# Side-chain choices in a minibinder for a carboxymuconolactone decarboxylase-like protein

The target was a bacterial carboxymuconolactone decarboxylase-like domain-containing protein.

Target sequence: MIQIKEQDIPPGYYEKLMVVENYLKEIPIEIGLLELIRLRVSQLNKCAYCVDMHHKELRNTGETELRLASLCVWQETPYFNEKERLILQFTEELTILKDHSIGQSLLDNLGRFFTKNEICQLTLAIAQINTWTRLMRAFSFTPGNYQVKNHHQ

Starting binder sequence: QSEEYRRKIRRALRELRRDMRRMRRNPGASSDDVFQFEFEFFFNHTDIFAGGDPELYSRVRSEFSDLSREVRDQSRRRSR

Backbone model:
Amino acid sequence: MIQIKEQDIPPGYYEKLMVVENYLKEIPIEIGLLELIRLRVSQLNKCAYCVDMHHKELRNTGETELRLASLCVWQETPYFNEKERLILQFTEELTILKDHSIGQSLLDNLGRFFTKNEICQLTLAIAQINTWTRLMRAFSFTPGNYQVKNHHQ
Amino acid sequence: QSEEYRRKIRRALRELRRDMRRMRRNPGASSDDVFQFEFEFFFNHTDIFAGGDPELYSRVRSEFSDLSREVRDQSRRRSR
């Protein structure tokens, strides 16, 4: 029975993935917004490890328990502002792909809050967490033990 | 490489060594726990490892591989 173990990870594997992650840590998008994206993708792609990690990371930004619990049904709540709702819609459309491209109305509305460069950065952040959720599921990572690290004091 | 970068490396390696000692002493630790710990270590230290020093990266990977083998061997002895 084949299971992916630590020793099976090819040389340079994590190093290559971390280049993009390091870039995303430096973009001008606030961390709470990035973690909101990451938690939502984790839910959509059913990655339990990723949900555990990004729930904890998002809570560490000062997020309320009600907003965290409601993210899976965000459309039916008044708890997310216009900017956040546009990002969540963009996240879902880039995660659950349909037979058409992103609607121009959504892009135009994103442009009210973000520059074109920032929309590219949001797109990359969404793509990157989609990659991670698939990898963590393929590697059978399990939730429960992740601890948020905070070295910026 | 800057003084700040070297300080980040030393801090990260001190944390790594502490956490590895904790895991070696944990009778419930498994090689799967080491696998997830390794990912989290790299994920939390992207500023050190993202396109930086491949010898440092390789050394850390080797240490995790050793830890994984050690934890697996300990678990096998306890289950026998």
């Amino acid at each position: 029975m084949i299971q992916i173990k630590e020793q099976d990870i090819p040389p340079g594997y994590y190093e290559k993935l971390m280049v993009v992650e390091n870039y995303l840590k430096e973009i001008p998008i606030e961390i709470g917004l990035l973690e909101l994206i990451r938690l939502r993708v984790s839910q959509l792609n059913k990655c339990a490890y990723c949900v555990d990690m990004h729930h904890k990371e998002l809570r560490n930004t000062g997020e309320t328990e009600l907003r965290l619990a409601s993210l899976c049904v965000w459309q039916e709540t008044p708890y997310f502002n216009e900017k956040e709702r546009l990002i969540l819609q963009f996240t879902e459309e880039l995660t659950i792909l349909k037979d058409h491209s992103i609607g121009q109305s959504l892009l135009d509305n994103l442009g009210r809050f973000f520059t074109k460069n920032e929309i590219c950065q949001l797109t990359l952040a969404i793509a990157q967490i989609n990659t991670w959720t698939r990898l963590m599921r393929a590697f059978s990572f399990t939730p429960g033990n992740y601890q948020v690290k905070n070295h910026h004091q | 490489q800057s003084e700040e970068y070297r300080r980040k490396i030393r801090r990260a390696l001190r944390e790594l060594r502490r956490d590895m000692r904790r895991m070696r002493r944990n009778p419930g630790a498994s090689s799967d726990d080491v696998f997830q710990f390794e990912f989290e270590f790299f994920f939390n230290h992207t500023d050190i490892f993202a396109g930086g020093d491949p010898e440092l990266y390789s050394r850390v990977r080797s240490e995790f591989s050793d830890l994984s083998r050690e934890v697996r061997d300990q678990s096998r002895r306890r289950s026998r």

All structures and effects described here are model-based predictions, untested by experiment.

## The C-terminal end of binder helix 2

Step 1 was N44H + S68A. Binder N44, in helix 2, rested against target K149, while S68, in helix 3, grazed target E6. The variant was predicted to bind more tightly and became the template. H44 kept the K149 contact and also reached target Y146, packing against it and forming a hydrogen bond. A68 had no stable contact, but binder S65 gained a hydrogen bond to target E6. Histidine's polar ring plausibly suited the tyrosine, although either substitution could have contributed.

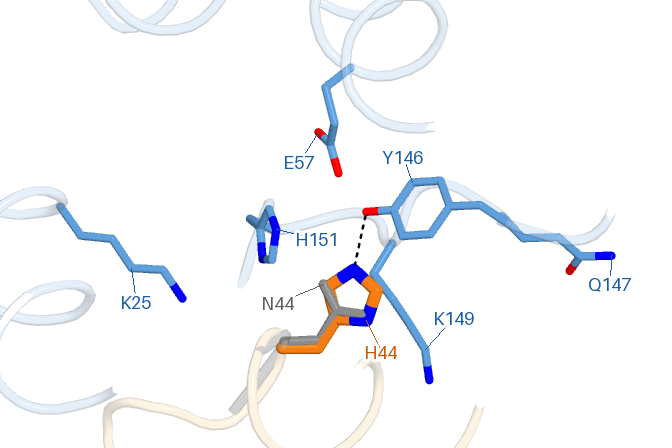
N44H near target Y146 and K149, with the old side chain gray, the new one orange and target residues blue. In every panel, a dashed line is a polar contact in that particular model; the description keeps to bonds found in a majority of the models.

Step 2 combined T46S + R72E. Binder T46 lay against target M18, E21 and N22 and hydrogen-bonded to N22 and K25; R72 had no lasting target contact. The modelled interaction got stronger, and both substitutions were carried forward. S46 retained the packing with M18 and N22 and the bond to K25, while E72 stayed off the interface. The design lost contacts overall, so they do not explain the gain.

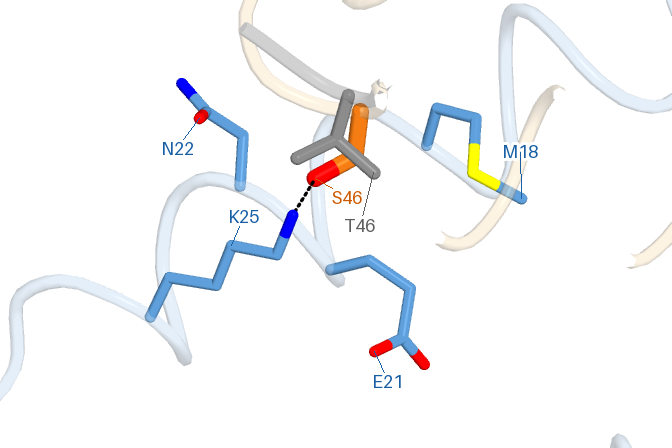
T46S beside target M18, E21, N22 and K25.

## Positions along helix 2

Step 3 tested D32K + F49E, at opposite ends of helix 2. Binder D32 brushed target Q3 and K5, and binder F49 brushed target E15 and M18. This variant came out far behind in the prediction. K32 hydrogen-bonded to the backbone of target S140, but E49 sat against target E15, bringing negative charges together. Binder E38 and F42 also lost their packing with target Y14. Repulsion and looser packing may have outweighed the new bond.

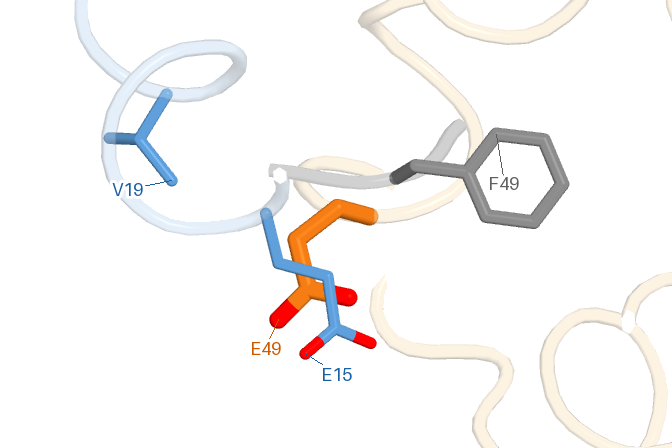
F49E with target E15 and V19.

Step 4 introduced E38S + E40Q. Binder E38 touched target Y14 and E6, despite sharing the latter's charge. Binder E40 hydrogen-bonded to target Y49 and lay against Y49 and Y146. The result was expected to be a weaker binder. S38 hydrogen-bonded to E6 but no longer reached Y14, and binder S65 lost its bond to E6. Q40 kept the bond to Y49 without packing against it. Relieving a repulsion apparently did not make up for what was lost.

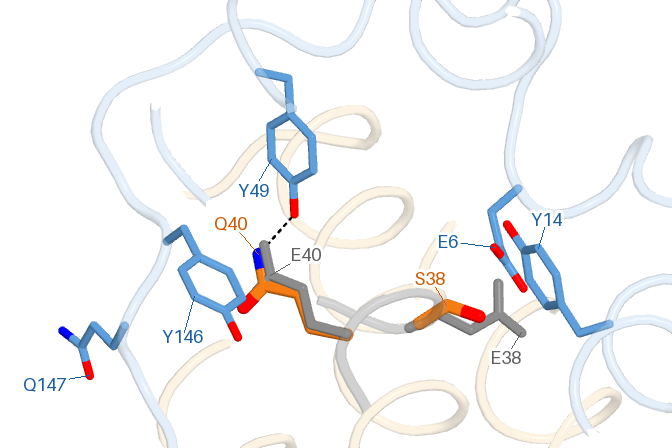
E38S + E40Q among target E6, Y14, Y49 and Y146.

In step 5, the substitutions were H44N + S46P. Binder H44 contacted target Y146 and K149 and made a backbone hydrogen bond to K25; S46 touched target M18 and N22 and also bonded to K25. Predicted binding was weaker. N44 retained only K149, while P46 touched M18, E21 and N22 without bonding to K25. The lost hydrogen bonds were a likely cause, and proline, which lacks a backbone NH, may also have strained the helix.

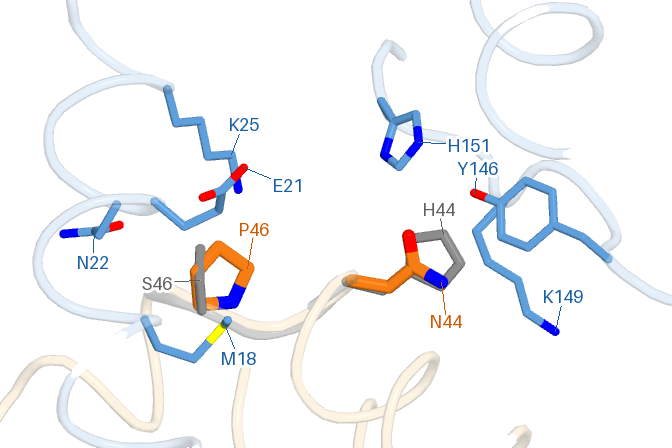
H44N + S46P near target M18, N22, K25, Y146 and K149.

Step 6 paired E40H + F43Y. Binder E40 engaged target Y49 and Y146, and F43 leaned on target E21 and M53. The pair came out behind in the prediction. Y43 kept the same partners. H40, like glutamine earlier, bonded to Y49 but stopped packing against it, and binder F39 lost touch with target Y14. Position 40 was a reasonable suspect, since a carboxylate accepts a tyrosine's hydrogen bond particularly well.

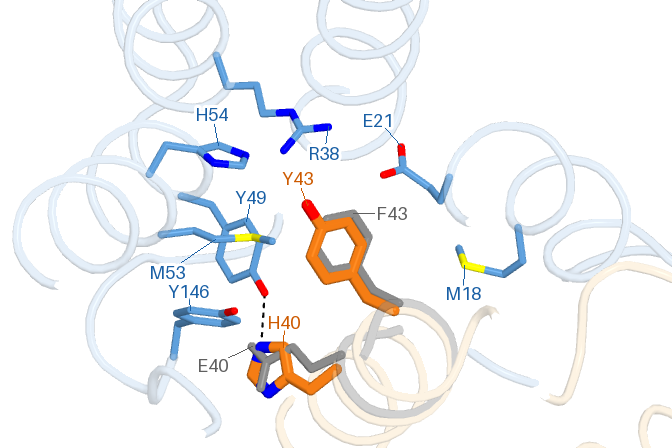
E40H + F43Y with target E21, Y49, M53 and Y146.

## Around binder F35 and F39

Step 7 made E15D + F35Y. Binder E15, in helix 1, formed a salt bridge with target K149. Binder F35 nestled among target I4, K5, E6, I9, F139 and F141. The modelled interaction became much weaker. The shorter D15 lost the salt bridge, and Y35 touched only E6 and Q7, while binder E38 and F42 lost contact with target Y14. Burying a hydroxyl in a largely nonpolar pocket is costly, which may explain why the ring lost its hydrophobic partners.

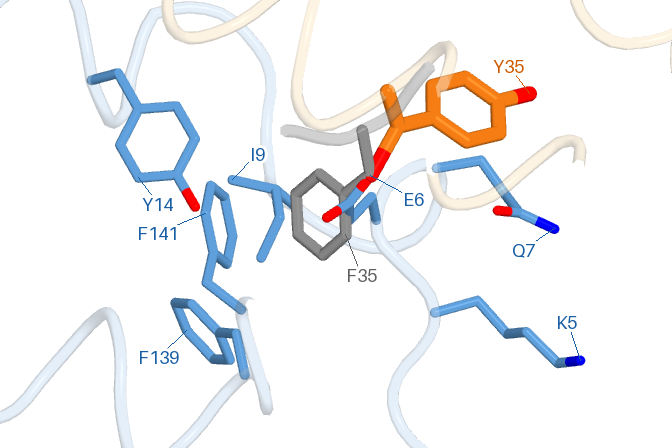
F35Y with target E6, Q7, I9, F139 and F141.

Step 8 tried F35Y + S46E. In the template, binder F35 filled that pocket, and S46 met target M18, N22 and K25. This design was expected to be a far weaker binder. It could not be placed reliably on the target, so no new contacts could be read. The tyrosine may again have fitted poorly, and a glutamate near target E21 could have added repulsion.

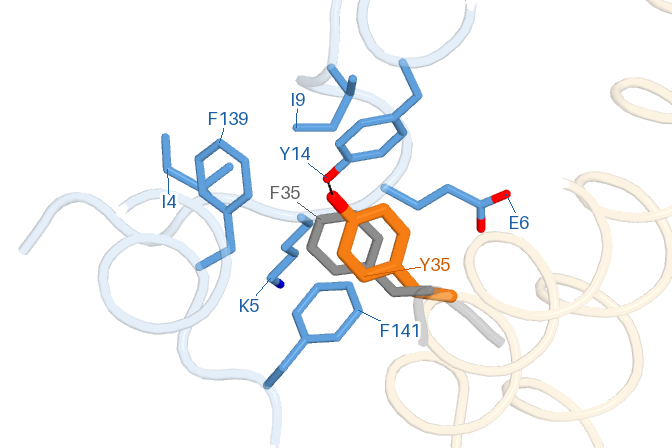
F35Y at the site formed by target I4, I9, F139 and F141.

Step 9 was F39Y + F49T. Binder F39 sat among target Y14, Y49, M53, W132, M136 and F141, whereas binder F49 only skimmed target E15 and M18. The variant was predicted to bind more weakly. Y39 kept its neighbours except Y14, and T49 remained peripheral. An added hydroxyl probably suited this cluster of aromatic rings and methionines poorly, though a cost from T49 could not be excluded.

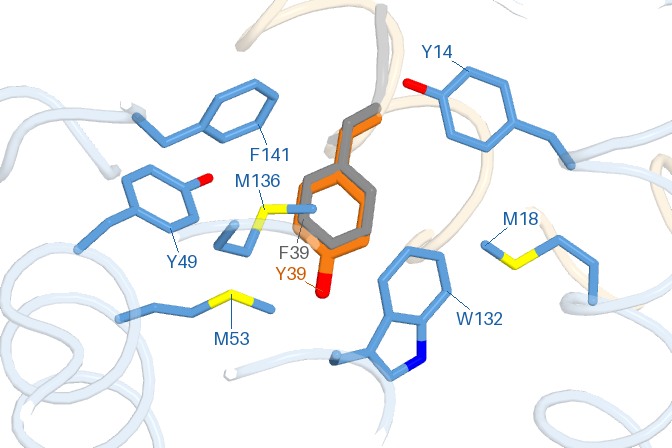
F39Y among target Y14, Y49, M53, W132, M136 and F141.

Step 10 brought F39I + F64R. Binder F39 occupied the same cluster, and F64, in helix 3, lightly touched target E6. The prediction put this variant far behind the template. I39 reached Y14, W132 and F141 but lost Y49, M53 and M136, and binder F35 lost target I4. R64 did form a salt bridge with E6. The smaller, branched isoleucine likely left space that a new ion pair could not compensate for.

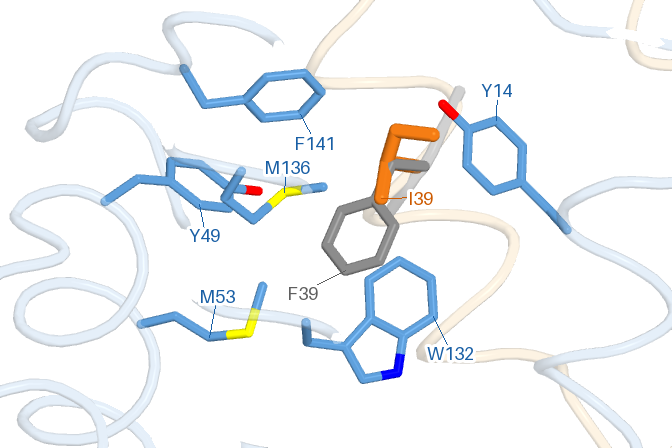
I39, from F39I, with target Y14, M53, W132, M136 and F141.

## The N-terminal end of helix 2 and nearby helix 3

Step 11 combined Q36W + R61K. Binder Q36 lay against target F141 and hydrogen-bonded to the backbone of T142. Binder R61 formed a salt bridge with target E6, touched I9 and bonded to its backbone. Predicted binding was much weaker, and no trustworthy bound arrangement emerged. Tryptophan may have been too bulky, and lysine cannot reproduce arginine's spread of hydrogen-bond donors, but neither explanation could be checked against contacts.

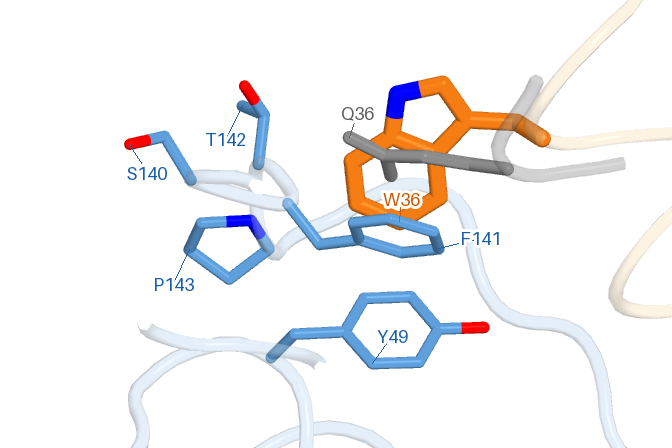
Q36W near target F141 and T142.

Step 12 tested D32N + A68K. Binder D32 had faint contacts with target Q3 and K5, as did A68 with target E6. The modelled interaction weakened greatly. N32 only brushed target S140 and T142, and K68 hydrogen-bonded to target Q7. Meanwhile, binder S65 lost its bond to E6, Y57 lost its bond to the target Y14 backbone, and binder R22 approached the like-charged target K149. The long lysine may have displaced helix 3, though the substitutions were not separated.

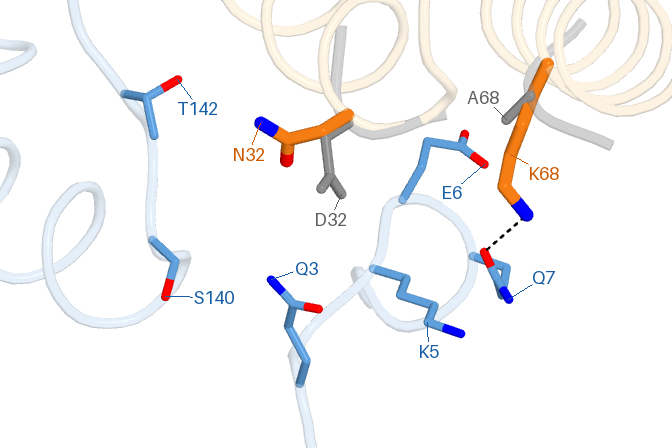
D32N + A68K with target K5, E6, Q7, S140 and T142.

Step 13 introduced F35Y + D47N. Binder F35 was seated between target I4, I9, F139 and F141, and D47 just reached target N22. The design was predicted to bind far more weakly. N47 stayed marginal, while Y35 retained only target E6, and binder E38 and F42 again lost target Y14. F35Y had now fared badly with three different partners, making its hydroxyl the likely common cause.

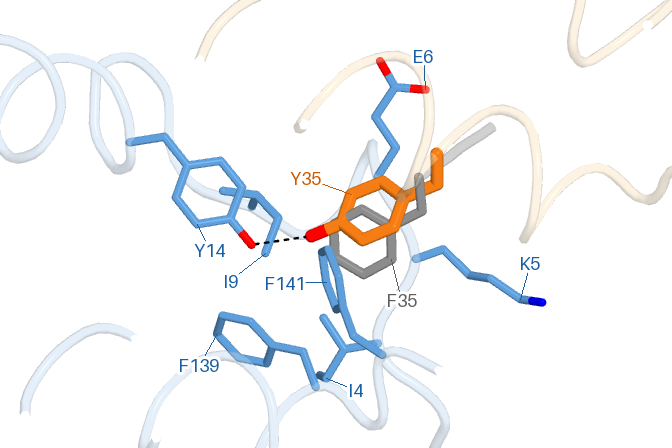
F35Y beside target E6, I9, Y14, F139 and F141.

Step 14 paired D32Q + F43Y. Binder D32 made only glancing contact with target Q3 and K5, and F43 rested on target E21 and M53. The variant came out ahead in the prediction and became the template. Q32 hydrogen-bonded to the backbone of target F139 and S140. Y43 kept its packing and added a backbone hydrogen bond to target K25. Glutamine's long, neutral side chain may have offered a fit that aspartate, asparagine and lysine lacked. F43Y had also appeared in the unfavourable step 6, so its own contribution remained uncertain.

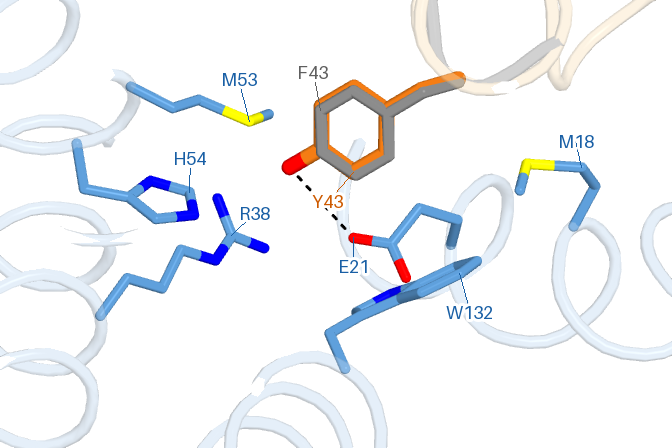
F43Y near target M18, E21, R38 and M53.

## Binder position 40 and its neighbours

Step 15 applied E38S + E40Q to the new template. As before, binder E38 touched target E6 and Y14, and E40 engaged target Y49 and Y146. The modelled interaction got weaker. S38 bonded to E6 but lost Y14, and Q40 lost its packing with Y49. Binder S65 and Q32 also gave up bonds to target E6 and S140, respectively. The repeated pattern suggested that at least one of these glutamates was useful.

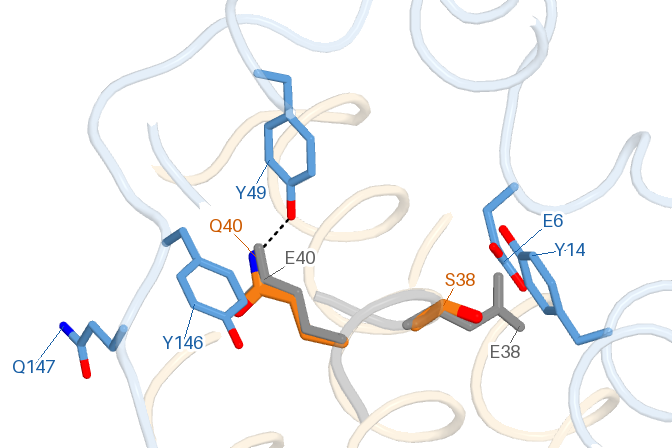
E38S + E40Q with target E6, Y14, Y49 and Y146.

Step 16 was E40Q + F42Y. Binder E40 bonded to and lay against target Y49, while F42 covered target Y14 and M18. This was expected to be a weaker binder. Y42 preserved both contacts, whereas Q40 once more kept the bond to Y49 but not the packing. That pointed toward position 40, without clearing the new hydroxyl at 42.

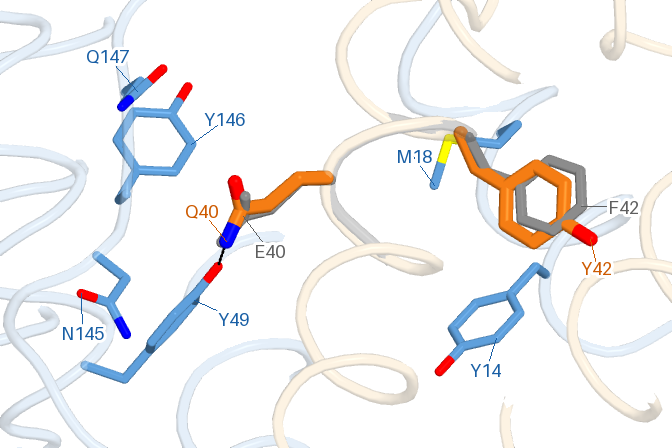
E40Q + F42Y among target Y14, M18, Y49 and Y146.

Step 17 made F35M + E40Q. Binder F35 contacted target I4, K5, E6, I9, F139 and F141, and E40 contacted target Y49 and Y146. The variant fell behind in the prediction. M35 held the pocket except for I9, and Q40 again lost packing with Y49. The decline was smaller than with any F35Y variant, consistent with a pocket that tolerates a flexible nonpolar chain better than a hydroxyl-bearing ring.

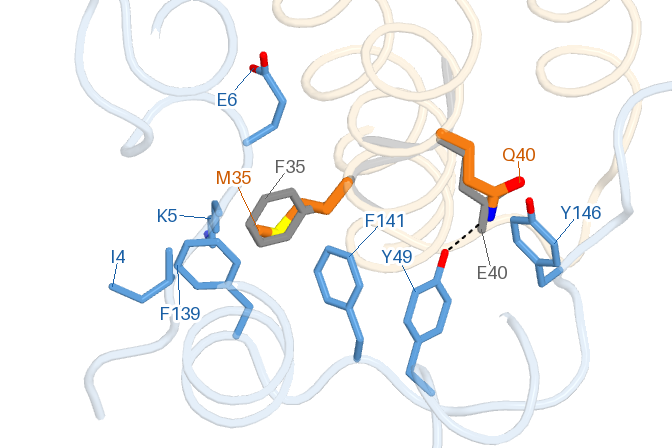
F35M + E40Q with target I4, Y49, F139, F141 and Y146.

## What the target wants from a binder

The best design came from step 14 and carried D32Q + F43Y + N44H + T46S + S68A + R72E. It was predicted to bind far more tightly than the starting design, with a confidently modelled interface.

Final binder sequence: QSEEYRRKIRRALRELRRDMRRMRRNPGASSQDVFQFEFEFFYHHSDIFAGGDPELYSRVRSEFSDLAREVEDQSRRRSR

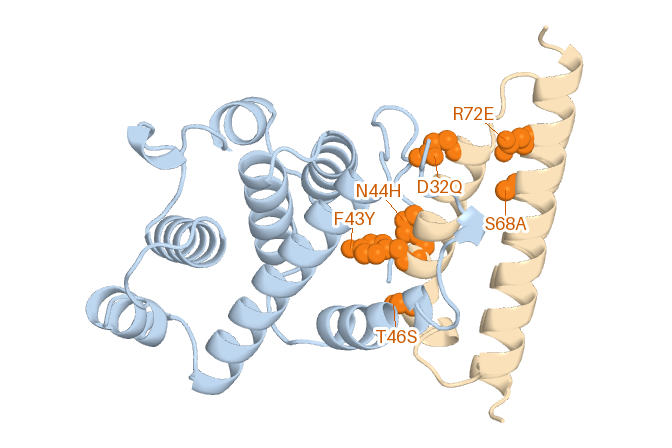
The final complex, with the target pale blue, the binder pale orange and side chains that differ from the start as orange spheres.

The predictions favoured an interface carried by binder helix 2, with phenylalanine at 35 against target I4, I9, F139 and F141, and at 39 against Y14, M53, W132 and M136. Aromatic rings at binder 42 and 43 extended this packing to target M18 and M53.

Around these rings, they favoured polar side chains of suitable reach: binder Q32 and Q36 for the target backbone from F139 to T142, E40 for target Y49, H44 for target Y146, and a small S46 for target K25. The best design also kept binder E38 against target Y14, R61 paired with target E6, and E15 paired with target K149.

The predictions argued most clearly against tyrosine at binder 35. They also disfavoured variants with tyrosine or isoleucine at 39, a replacement for E40, proline or glutamate at 46, glutamate at 49, tryptophan at 36, or lysine at 32, 61 or 68. Because substitutions came in pairs, these individual preferences remained inferences. A new hydrogen bond or salt bridge did not rescue designs that gave up hydrophobic packing.